# Designing an antibody Fv against the antitoxin HigA

Target, the HTH-type transcriptional regulator HigA: MQSLANSLPELTSAWMALQTHAQLRPIRDDADFARMQAYANLLADSVGDDEEHPLYSLFEIVMELIERWEAVHVTIPTAPPREVLRFLLEANGLKQKDLAEIASQTLVSDILAGRREISKRLAKSLAARFHVDIGAFI

Starting Fv, numbered sequentially along each chain: VH: EVKLEESGGGLVQPGGSMKLSCVASRFSYGLLYMNWVRQSPEKGLEWVAQINSPDVPDATHYAESVKGRFTISRDDSKSSVYLQMNNLRAEDTGIYYCTGYLLDNWGQGTLVTVSA VL: DIVMTQAAPSVPVTPGESVSISCRSSKSLSKLQAKLLIYWFLQRPGQSPQLLIYRLSNRASGVPDRFSGSGSGTAFTLRISRVEAEDVGVYYCMQNRESSSTFGAGTKLELK

The two are predicted to dock like this:
Amino acid sequence: MQSLANSLPELTSAWMALQTHAQLRPIRDDADFARMQAYANLLADSVGDDEEHPLYSLFEIVMELIERWEAVHVTIPTAPPREVLRFLLEANGLKQKDLAEIASQTLVSDILAGRREISKRLAKSLAARFHVDIGAFI
Amino acid sequence: EVKLEESGGGLVQPGGSMKLSCVASRFSYGLLYMNWVRQSPEKGLEWVAQINSPDVPDATHYAESVKGRFTISRDDSKSSVYLQMNNLRAEDTGIYYCTGYLLDNWGQGTLVTVSA
Amino acid sequence: DIVMTQAAPSVPVTPGESVSISCRSSKSLSKLQAKLLIYWFLQRPGQSPQLLIYRLSNRASGVPDRFSGSGSGTAFTLRISRVEAEDVGVYYCMQNRESSSTFGAGTKLELK
């Protein structure tokens, strides 16, 4: 058996060949999601009830990717914009001052305390900074 | 949670037209599909139409009973989905719901009555 | 189109009991197909339908773990353990094959 290091060229070739057919990767957008759903349906139709089918584990992987995306995008809890901001700061390991390019620390502190609301202009900047939909802050 | 609100229903004569609207109070990130489902005492729940993101090939789908008569559309800048209904028939009578992805969010419904 | 049949129009139950609601498909669905296609909804009196179970066995957000879904082939089951008064309403099964989604006629859960 080859060592892992010796198998990397063969692994790379196999991976690239798979990508020309499946584009199997973490879901990043609506088009990726739609493609993965189509693959799940195709695999389910092909594999049927045969748990020994060589593509059974591929179906499982595709479903894990779909379910991971759904957990983030379909079940996002309703929260006040200030709590969304608090969550994003904590999740990214950021302090209030790390947003200085778009809002003063005092303004951020006031928002998190509930003393001020997030303006539409700031909501747009925050959405861009954190790569989320502006609706998270409105 | 996302809240959906349908509007535009009412009384219409057979052969008439009507446009339903659905406004989301907030679109969640990555909300891909929007649906119309209708409910009547005679037929129960019946899926009517679906619209995907514009970036998805073949973005719209229709139940056979409404093909050629109904058109689903969306305007994401207004967080809205529409159902244009033409050549209405008595069998189209019912409560029309708009629903989100996975049919996990439903509005309150808007009543469409097709009667002479 | 796949026809979904809920043979029982109603099921009486006493609070605290467990109950199963049955649904049959006109076409046999493999285990993997069922995991993609089978959904359950509850419609309480005067309300819109709400999702309970998606993709055969996943509970929607906020649905208690006393609700569970299972099945394959032509037979699918929603089980409700320790029924509570708030569980009354009409339960619908659905298969969600693209552009051909179909619902069962519903089964009403009634308290005795």
């Amino acid at each position: 058996m080859q060592s892992l290091a010796n198998s990397l060229p063969e692994l790379t070739s196999a991976w690239m060949a798979l990508q020309t057919h499946a584009q199997l990767r973490p879901i990043r957008d609506d088009a990726d999601f739609a493609r993965m759903q189509a693959y799940a349906n195709l695999l389910a139709d092909s594999v049927g009830d045969d748990e020994e089918h060589p593509l059974y584990s591929l179906f499982e992987i595709v479903m894990e990717l779909i379910e991971r995306w759904e957990a983030v995008h379909v079940t996002i809890p309703t929260a006040p914009p200030r709590e969304v901001l608090r969550f994003l700061l904590e999740a990214n390991g950021l302090k209030q001052k790390d947003l200085a390019e778009i809002a003063s620390q005092t303004l951020v502190s006031d928002i998190l305390a509930g003393r001020r609301e997030i303006s539409k202009r700031l909501a747009k900047s925050l959405a861009a900074r954190f790569h989320v939909d502006i609706g998270a802050f409105i | 949670e996302v809240k959906l609100e349908e509007s535009g229903g009412g009384l219409v004569q057979p052969g008439g037209s009507m446009k339903l609207s659905c406004v989301a109070s907030r679109f969640s990130y990555g909300l891909l599909y929007m649906n119309w489902v209708r409910q009547s005492p005679e037929k129960g729940l019946e899926w009517v139409a679906q619209i995907n993101s514009p970036d998805v090939p073949d973005a719209t789908h229709y139940a056979e009973s409404v093909k050629g008569r109904f058109t689903i559309s969306r305007d994401d800048s207004k967080s809205s989905v529409y159902l244009q209904m033409n050549n209405l028939r008595a069998e189209d009578t019912g409560i029309y719901y708009c629903t989100g992805y996975l049919l996990d969010n439903w509005g309150q419904g808007t009543l469409v009555t097709v009667s002479a | 189109d796949i026809v979904m049949t809920q043979a029982a129009p109603s099921v009486p139950v006493t609070p605290g009991e467990s109950v199963s609601i049955s649904c049959r498909s006109s076409k046999s669905l493999s285990k993997l197909q069922a995991k993609l296609l089978i959904y359950w909804f509850l419609q309480r009196p005067g309300q819109s339908p709400q999702l309970l179970i998606y993709r055969l066995s996943n509970r929607a957000s906020g649905v208690p773990d006393r609700f569970s879904g299972s099945g394959s082939g032509t037979a699918f089951t929603l089980r409700i353990s320790r029924v509570e008064a708030e569980d009354v309403g009409v339960y619908y099964c659905m298969q969600n094959r693209e552009s051909s989604s179909t619902f069962g006629a519903g089964t009403k859960l009634e308290l005795k």

All structures and effects described here are computed, and none has been measured experimentally.

## Trial 1

The first changes are light-chain Leu32→Glu/Glu98→Asp. Leu32, in CDR-L1, nestles among target Ala44, Val47, Tyr56 and Phe59, while Glu98 has no lasting contact.

Predicted binding is weaker, and no reliable complex emerges. Placing a carboxylate in this hydrophobic pocket is probably costly, although neither change is tested alone.

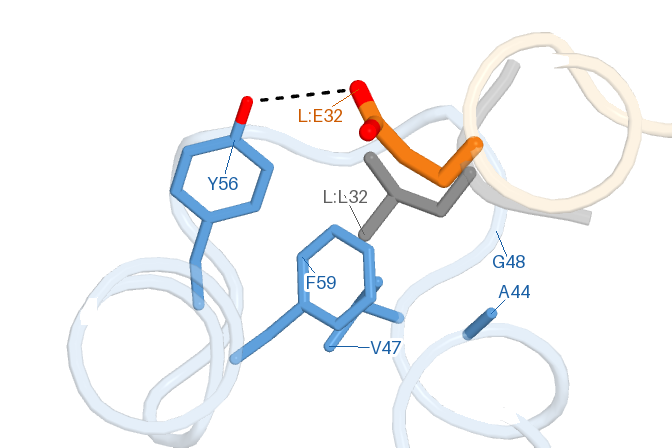
Light-chain Leu32→Glu near target Ala44, Val47, Tyr56 and Phe59, with the old side chain gray, the new one orange and target residues blue. Here and below, any dashes link polar atoms that lie close in one sampled model; the text counts only contacts that most of the models share.

## Trial 2

Heavy-chain Leu32→Pro/light-chain Leu36→Ala alters two leucines. The first touches target Asp30 and Phe33; the second lies against target Ala40, Asn41, Phe59 and Met63.

The variant is inferior by the score and cannot be placed reliably. Alanine may leave a cavity, proline may distort CDR-H1, or both.

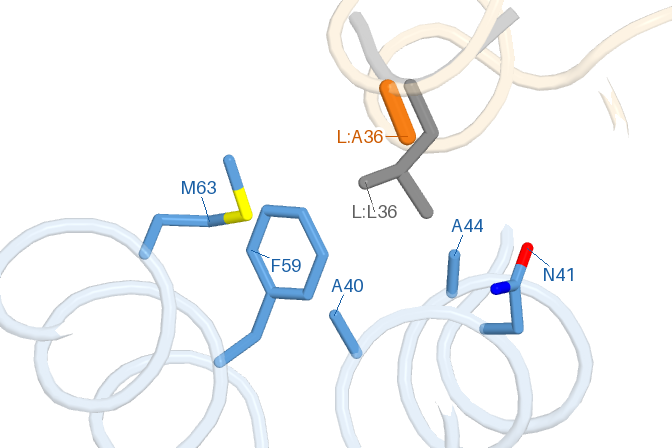
Light-chain Leu36→Ala, overlaid on the earlier pose, near target Ala40, Asn41, Phe59 and Met63.

## Trial 3

This trial combines heavy-chain Gly30→Ile/Ser53→Tyr with light-chain Leu32→Met/Glu98→Asn. Gly30 grazes target Asp30, Ser53 rests against it, Leu32 fills its pocket, and Glu98 has no partner.

Predicted binding weakens, leaving the orientation uncertain. Methionine preserves hydrophobicity, so its shape or crowding around target Asp30 may be responsible.

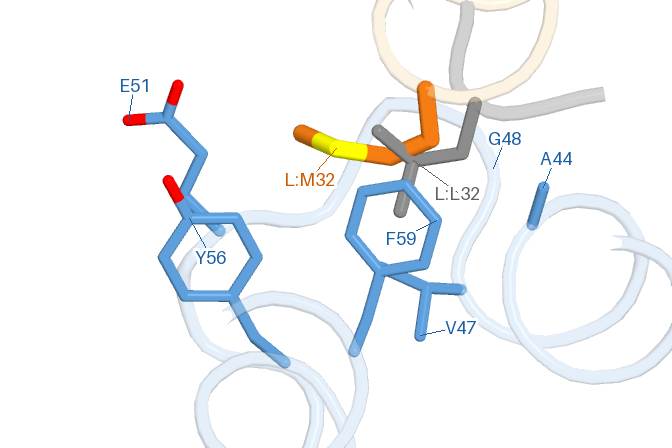
Light-chain Leu32→Met beside target Ala44, Val47, Tyr56 and Phe59.

## Trial 4

Heavy-chain Tyr29→Lys/Tyr101→Asn/Leu102→Ile accompanies light-chain Leu32→Ile in the pocket. Tyr29 contacts target His73, and Leu102 brushes target Glu70 and Val74. Tyr101, in CDR-H3, lies against target Phe33, Glu70 and Val74 and hydrogen-bonds to Gln37 and Glu70.

Predicted binding is much weaker, with no dependable model. Losing Tyr101 is a plausible cause, since asparagine lacks its reach and aromatic surface, but the other changes may contribute.

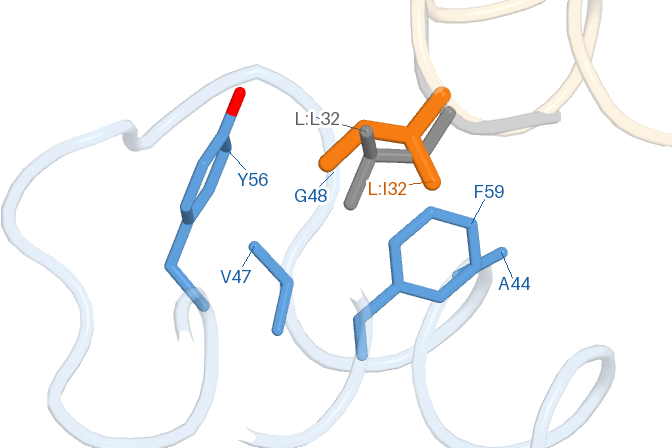
Light-chain Leu32→Ile, overlaid on the earlier pose, near target Val47, Tyr56 and Phe59.

## Trial 5

In heavy-chain Phe27→Ile/Leu32→Asn, the phenylalanine has no persistent contact, while the leucine touches target Asp30 and Phe33.

The variant is comparable by the score. Ile27 remains unengaged; Asn32 gives up Phe33 but hydrogen-bonds to Asp30, apparently an even exchange.

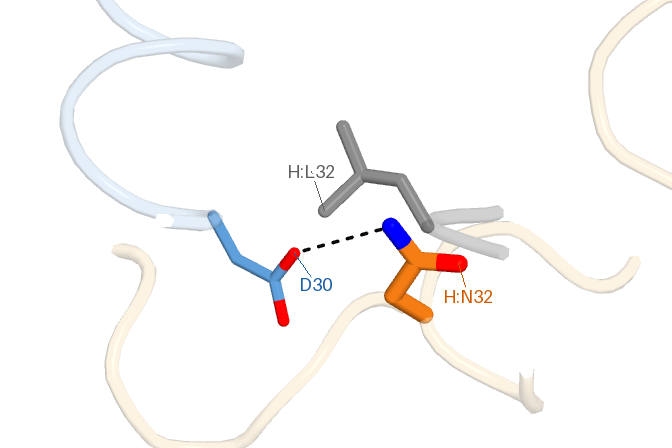
Heavy-chain Leu32→Asn beside target Asp30, with the old binder overlaid on the new pose.

## Trial 6

Heavy-chain Arg26→Trp replaces a residue that skims target Ile76 through Ala79, Gly135 and Ala136.

Predicted binding is essentially unchanged. Tryptophan only grazes target His73 and Thr75, so neither side chain seems to contribute much here.

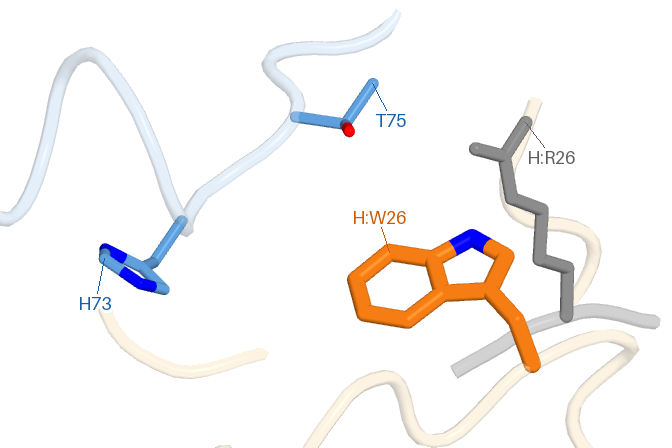
Heavy-chain Arg26→Trp near target His73 and Thr75, with the old binder overlaid on the new pose.

## Trial 7

Heavy-chain Leu32→Ser shortens the side chain adjoining target Asp30 and Phe33.

By the score, little changes. Serine retains only Asp30, and heavy-chain Glu1 loses its backbone hydrogen bond to target Thr78. Both lost contacts appear dispensable.

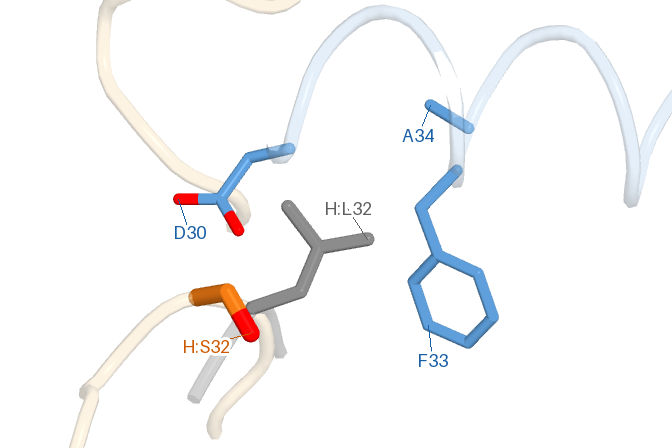
Heavy-chain Leu32→Ser near target Asp30, Phe33 and Ala34.

## Trial 8

Heavy-chain Tyr29→Arg/Leu32→Val alters the residues facing target His73 and the Asp30–Phe33 patch, respectively.

Predicted binding stays about level. The Fv repositions, with Arg29 only brushing His73 and Val32 touching Phe33. Heavy-chain Tyr33 settles against target Gln37, perhaps offsetting the contacts that heavy-chain Tyr101 and Glu1 lose with target Val74 and Thr78.

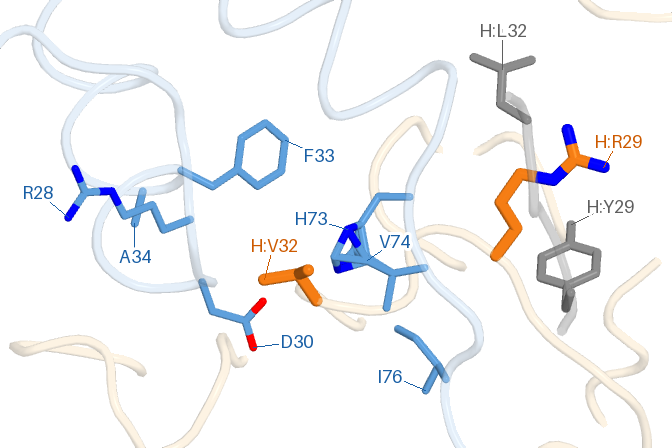
Heavy-chain Tyr29→Arg/Leu32→Val near target Asp30, Phe33 and His73.

## Trial 9

Next comes light-chain Ser30→Asn/Leu32→Pro/Tyr54→Leu/Arg55→Glu. Ser30 touches target Gly48, and Leu32 occupies the pocket. Tyr54 grazes target Glu70, with which Arg55 forms a salt bridge.

This variant is far inferior by the score and yields no trustworthy complex. Glu55 would repel Glu70, and proline could deform CDR-L1 while underfilling the pocket; their effects cannot be separated.

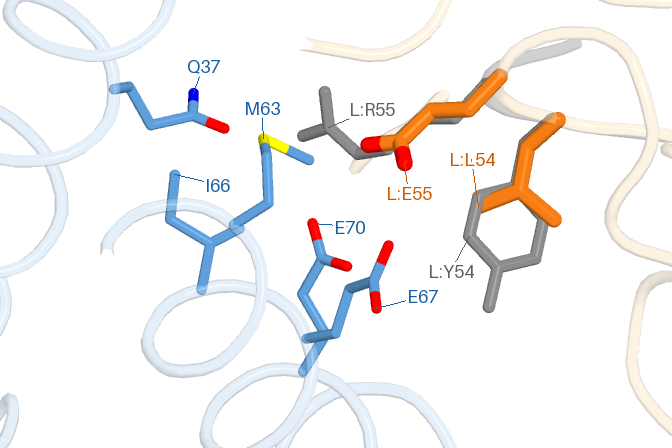
Light-chain Tyr54→Leu/Arg55→Glu, overlaid on the earlier pose, near target Met63, Glu67 and Glu70.

## Trial 10

Heavy-chain Arg26→Trp returns, joined by light-chain Lys35→Tyr/Asn58→Lys/Glu98→Leu. Arg26 skims the target around Pro77, Asn58 brushes target Glu67, and Lys35 and Glu98 lack stable partners.

Predicted binding is stronger, and this variant replaces the starting design as the current lead. Tyr35 covers target Phe59 and Met63 and hydrogen-bonds to Glu67, which also gains salt bridges from light-chain Lys58 and Arg55. Leu98 meets target Gln37, while heavy-chain Glu1 releases target Thr78.

Trp26 has no consistent contact and was neutral alone. The gain therefore probably comes from the light-chain changes as a group, which complement both hydrophobic and acidic target surface.

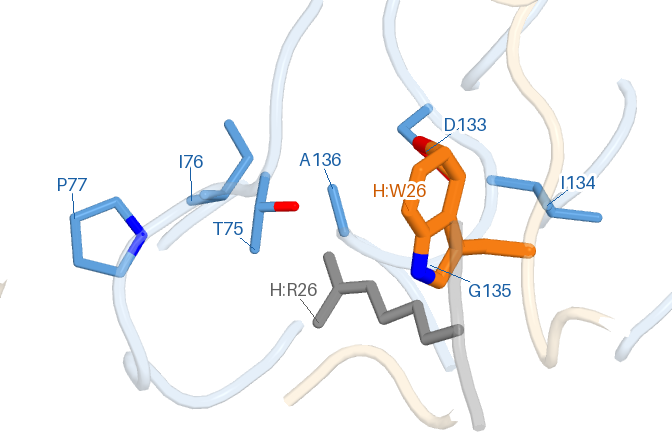
Heavy-chain Arg26→Trp near target Ile76, Pro77, Gly135 and Ala136.

## Trial 11

Heavy-chain Trp26→Arg/light-chain Leu32→Arg reverts an unengaged residue and replaces the leucine among target Ala44, Val47, Tyr56 and Phe59.

The result is inferior to the current lead by the score. Arg26 remains unengaged. Arg32 gains a salt bridge to target Glu51 and a hydrogen bond to Tyr56 but loses Val47. Light-chain Tyr35 loses target Phe59, and Arg55 loses its bridge to target Glu67. Despite some new packing elsewhere, the polar bonds seemingly cannot repay disturbing the pocket.

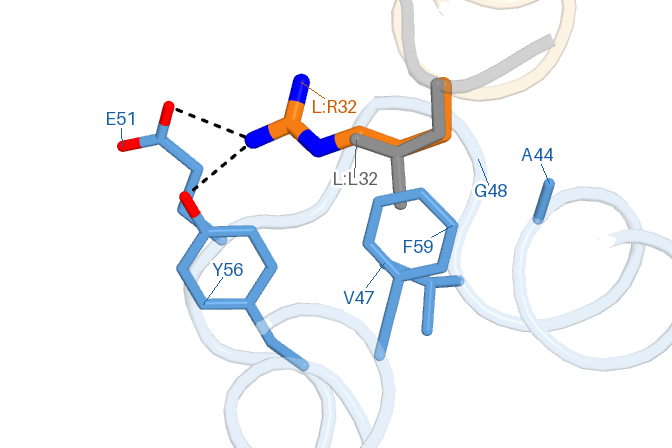
Light-chain Leu32→Arg among target Val47, Glu51, Tyr56 and Phe59.

## Trial 12

Heavy-chain Asp104→Gly removes a CDR-H3 side chain that only brushes target Thr75.

The variant is superior by the score and becomes the current lead. Glycine has no stable contact, but the Fv shifts, bringing heavy-chain Leu102 against target Ile76 and light-chain Arg55 against target Met63. The benefit is probably indirect, from added loop flexibility or less negative charge facing an acidic target.

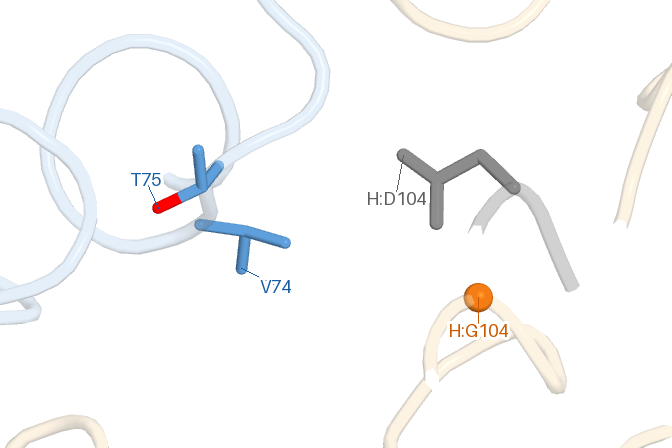
Heavy-chain Asp104→Gly near target Val74 and Thr75.

## Trial 13

The changes are heavy-chain Trp26→His/light-chain Leu36→Gln. In the current lead, Trp26 touches target Lys120, and Leu36 sits against target Ala40, Asn41 and Met63.

Predicted binding is far weaker. His26 meets target Ile138, while Gln36 contacts target Phe59 and Met63 but leaves Ala40 and Asn41. Gln36 and light-chain Arg55 now hydrogen-bond to target Gln37, and heavy-chain Tyr101 loses that bond. Together with Trial 2, this suggests that light-chain position 36 needs hydrophobic bulk, though neither trial isolates it.

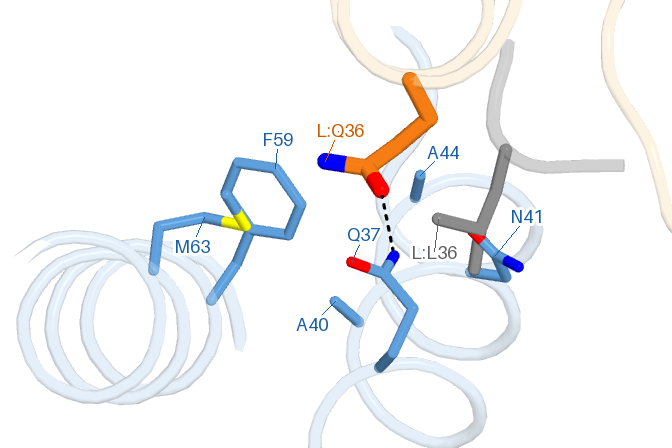
Light-chain Leu36→Gln among target Gln37, Ala40, Phe59 and Met63.

## Trial 14

In heavy-chain Gly30→Asn/Leu32→Ser, the glycine has no regular partner, and the leucine now touches target Asp30 and Trp69.

Predicted binding strengthens, making this the current lead. Ser32 hydrogen-bonds to Asp30, which Asn30 grazes. As the Fv resettles, heavy-chain Val2 reaches target Pro77, and Trp26 reaches target Ile76 and Pro77, while Leu102 leaves Ile76. Serine suits a carboxylate neighbor but was neutral in Trial 7, so the gain may depend on Asn30 or the intervening changes.

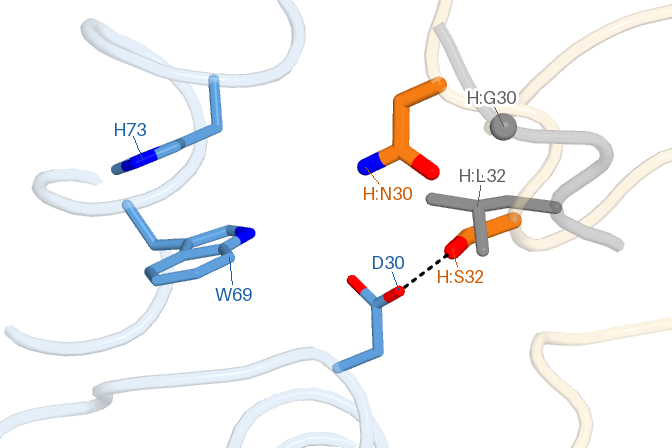
Heavy-chain Gly30→Asn/Leu32→Ser near target Asp30, Trp69 and His73.

## What the predictions favor

The best design carries heavy-chain Arg26→Trp/Gly30→Asn/Leu32→Ser/Asp104→Gly and light-chain Lys35→Tyr/Asn58→Lys/Glu98→Leu. It is far superior to the start by the score, with moderate confidence in its modelled interface.

Final sequence: VH: EVKLEESGGGLVQPGGSMKLSCVASWFSYNLSYMNWVRQSPEKGLEWVAQINSPDVPDATHYAESVKGRFTISRDDSKSSVYLQMNNLRAEDTGIYYCTGYLLGNWGQGTLVTVSA VL: DIVMTQAAPSVPVTPGESVSISCRSSKSLSKLQAYLLIYWFLQRPGQSPQLLIYRLSKRASGVPDRFSGSGSGTAFTLRISRVEAEDVGVYYCMQNRLSSSTFGAGTKLELK

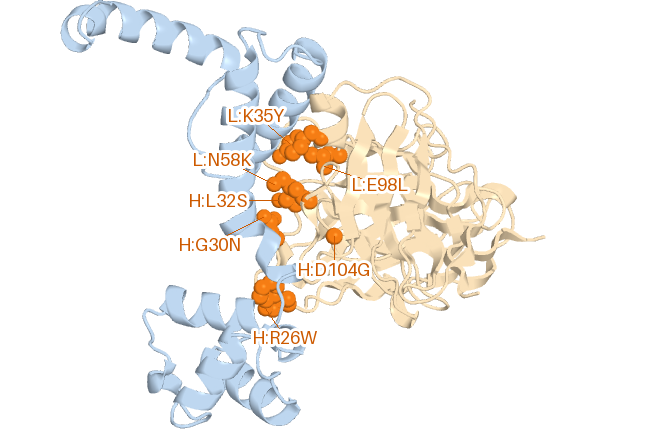
The final complex, with the target pale blue, the binder pale orange and side chains that differ from the start as orange spheres.

The predictions favor leucine at light-chain positions 32 and 36, with Tyr35 alongside, covering the hydrophobic surface around target Ala44, Val47, Tyr56, Phe59 and Met63. Heavy-chain Tyr101 supplies an aromatic ring against target Phe33 and hydrogen bonds to Gln37 and Glu70. Basic side chains at light-chain positions 55, 58 and 97 pair with target Glu70, Glu67 and Asp45, respectively.

Heavy-chain position 32 is more tolerant, with serine suiting target Asp30, and glycine is preferred to aspartate at heavy-chain position 104. Although mostly tested in combination, the changes to avoid are replacing either light-chain leucine, removing heavy-chain Tyr101, and setting negative charge against the target's glutamates.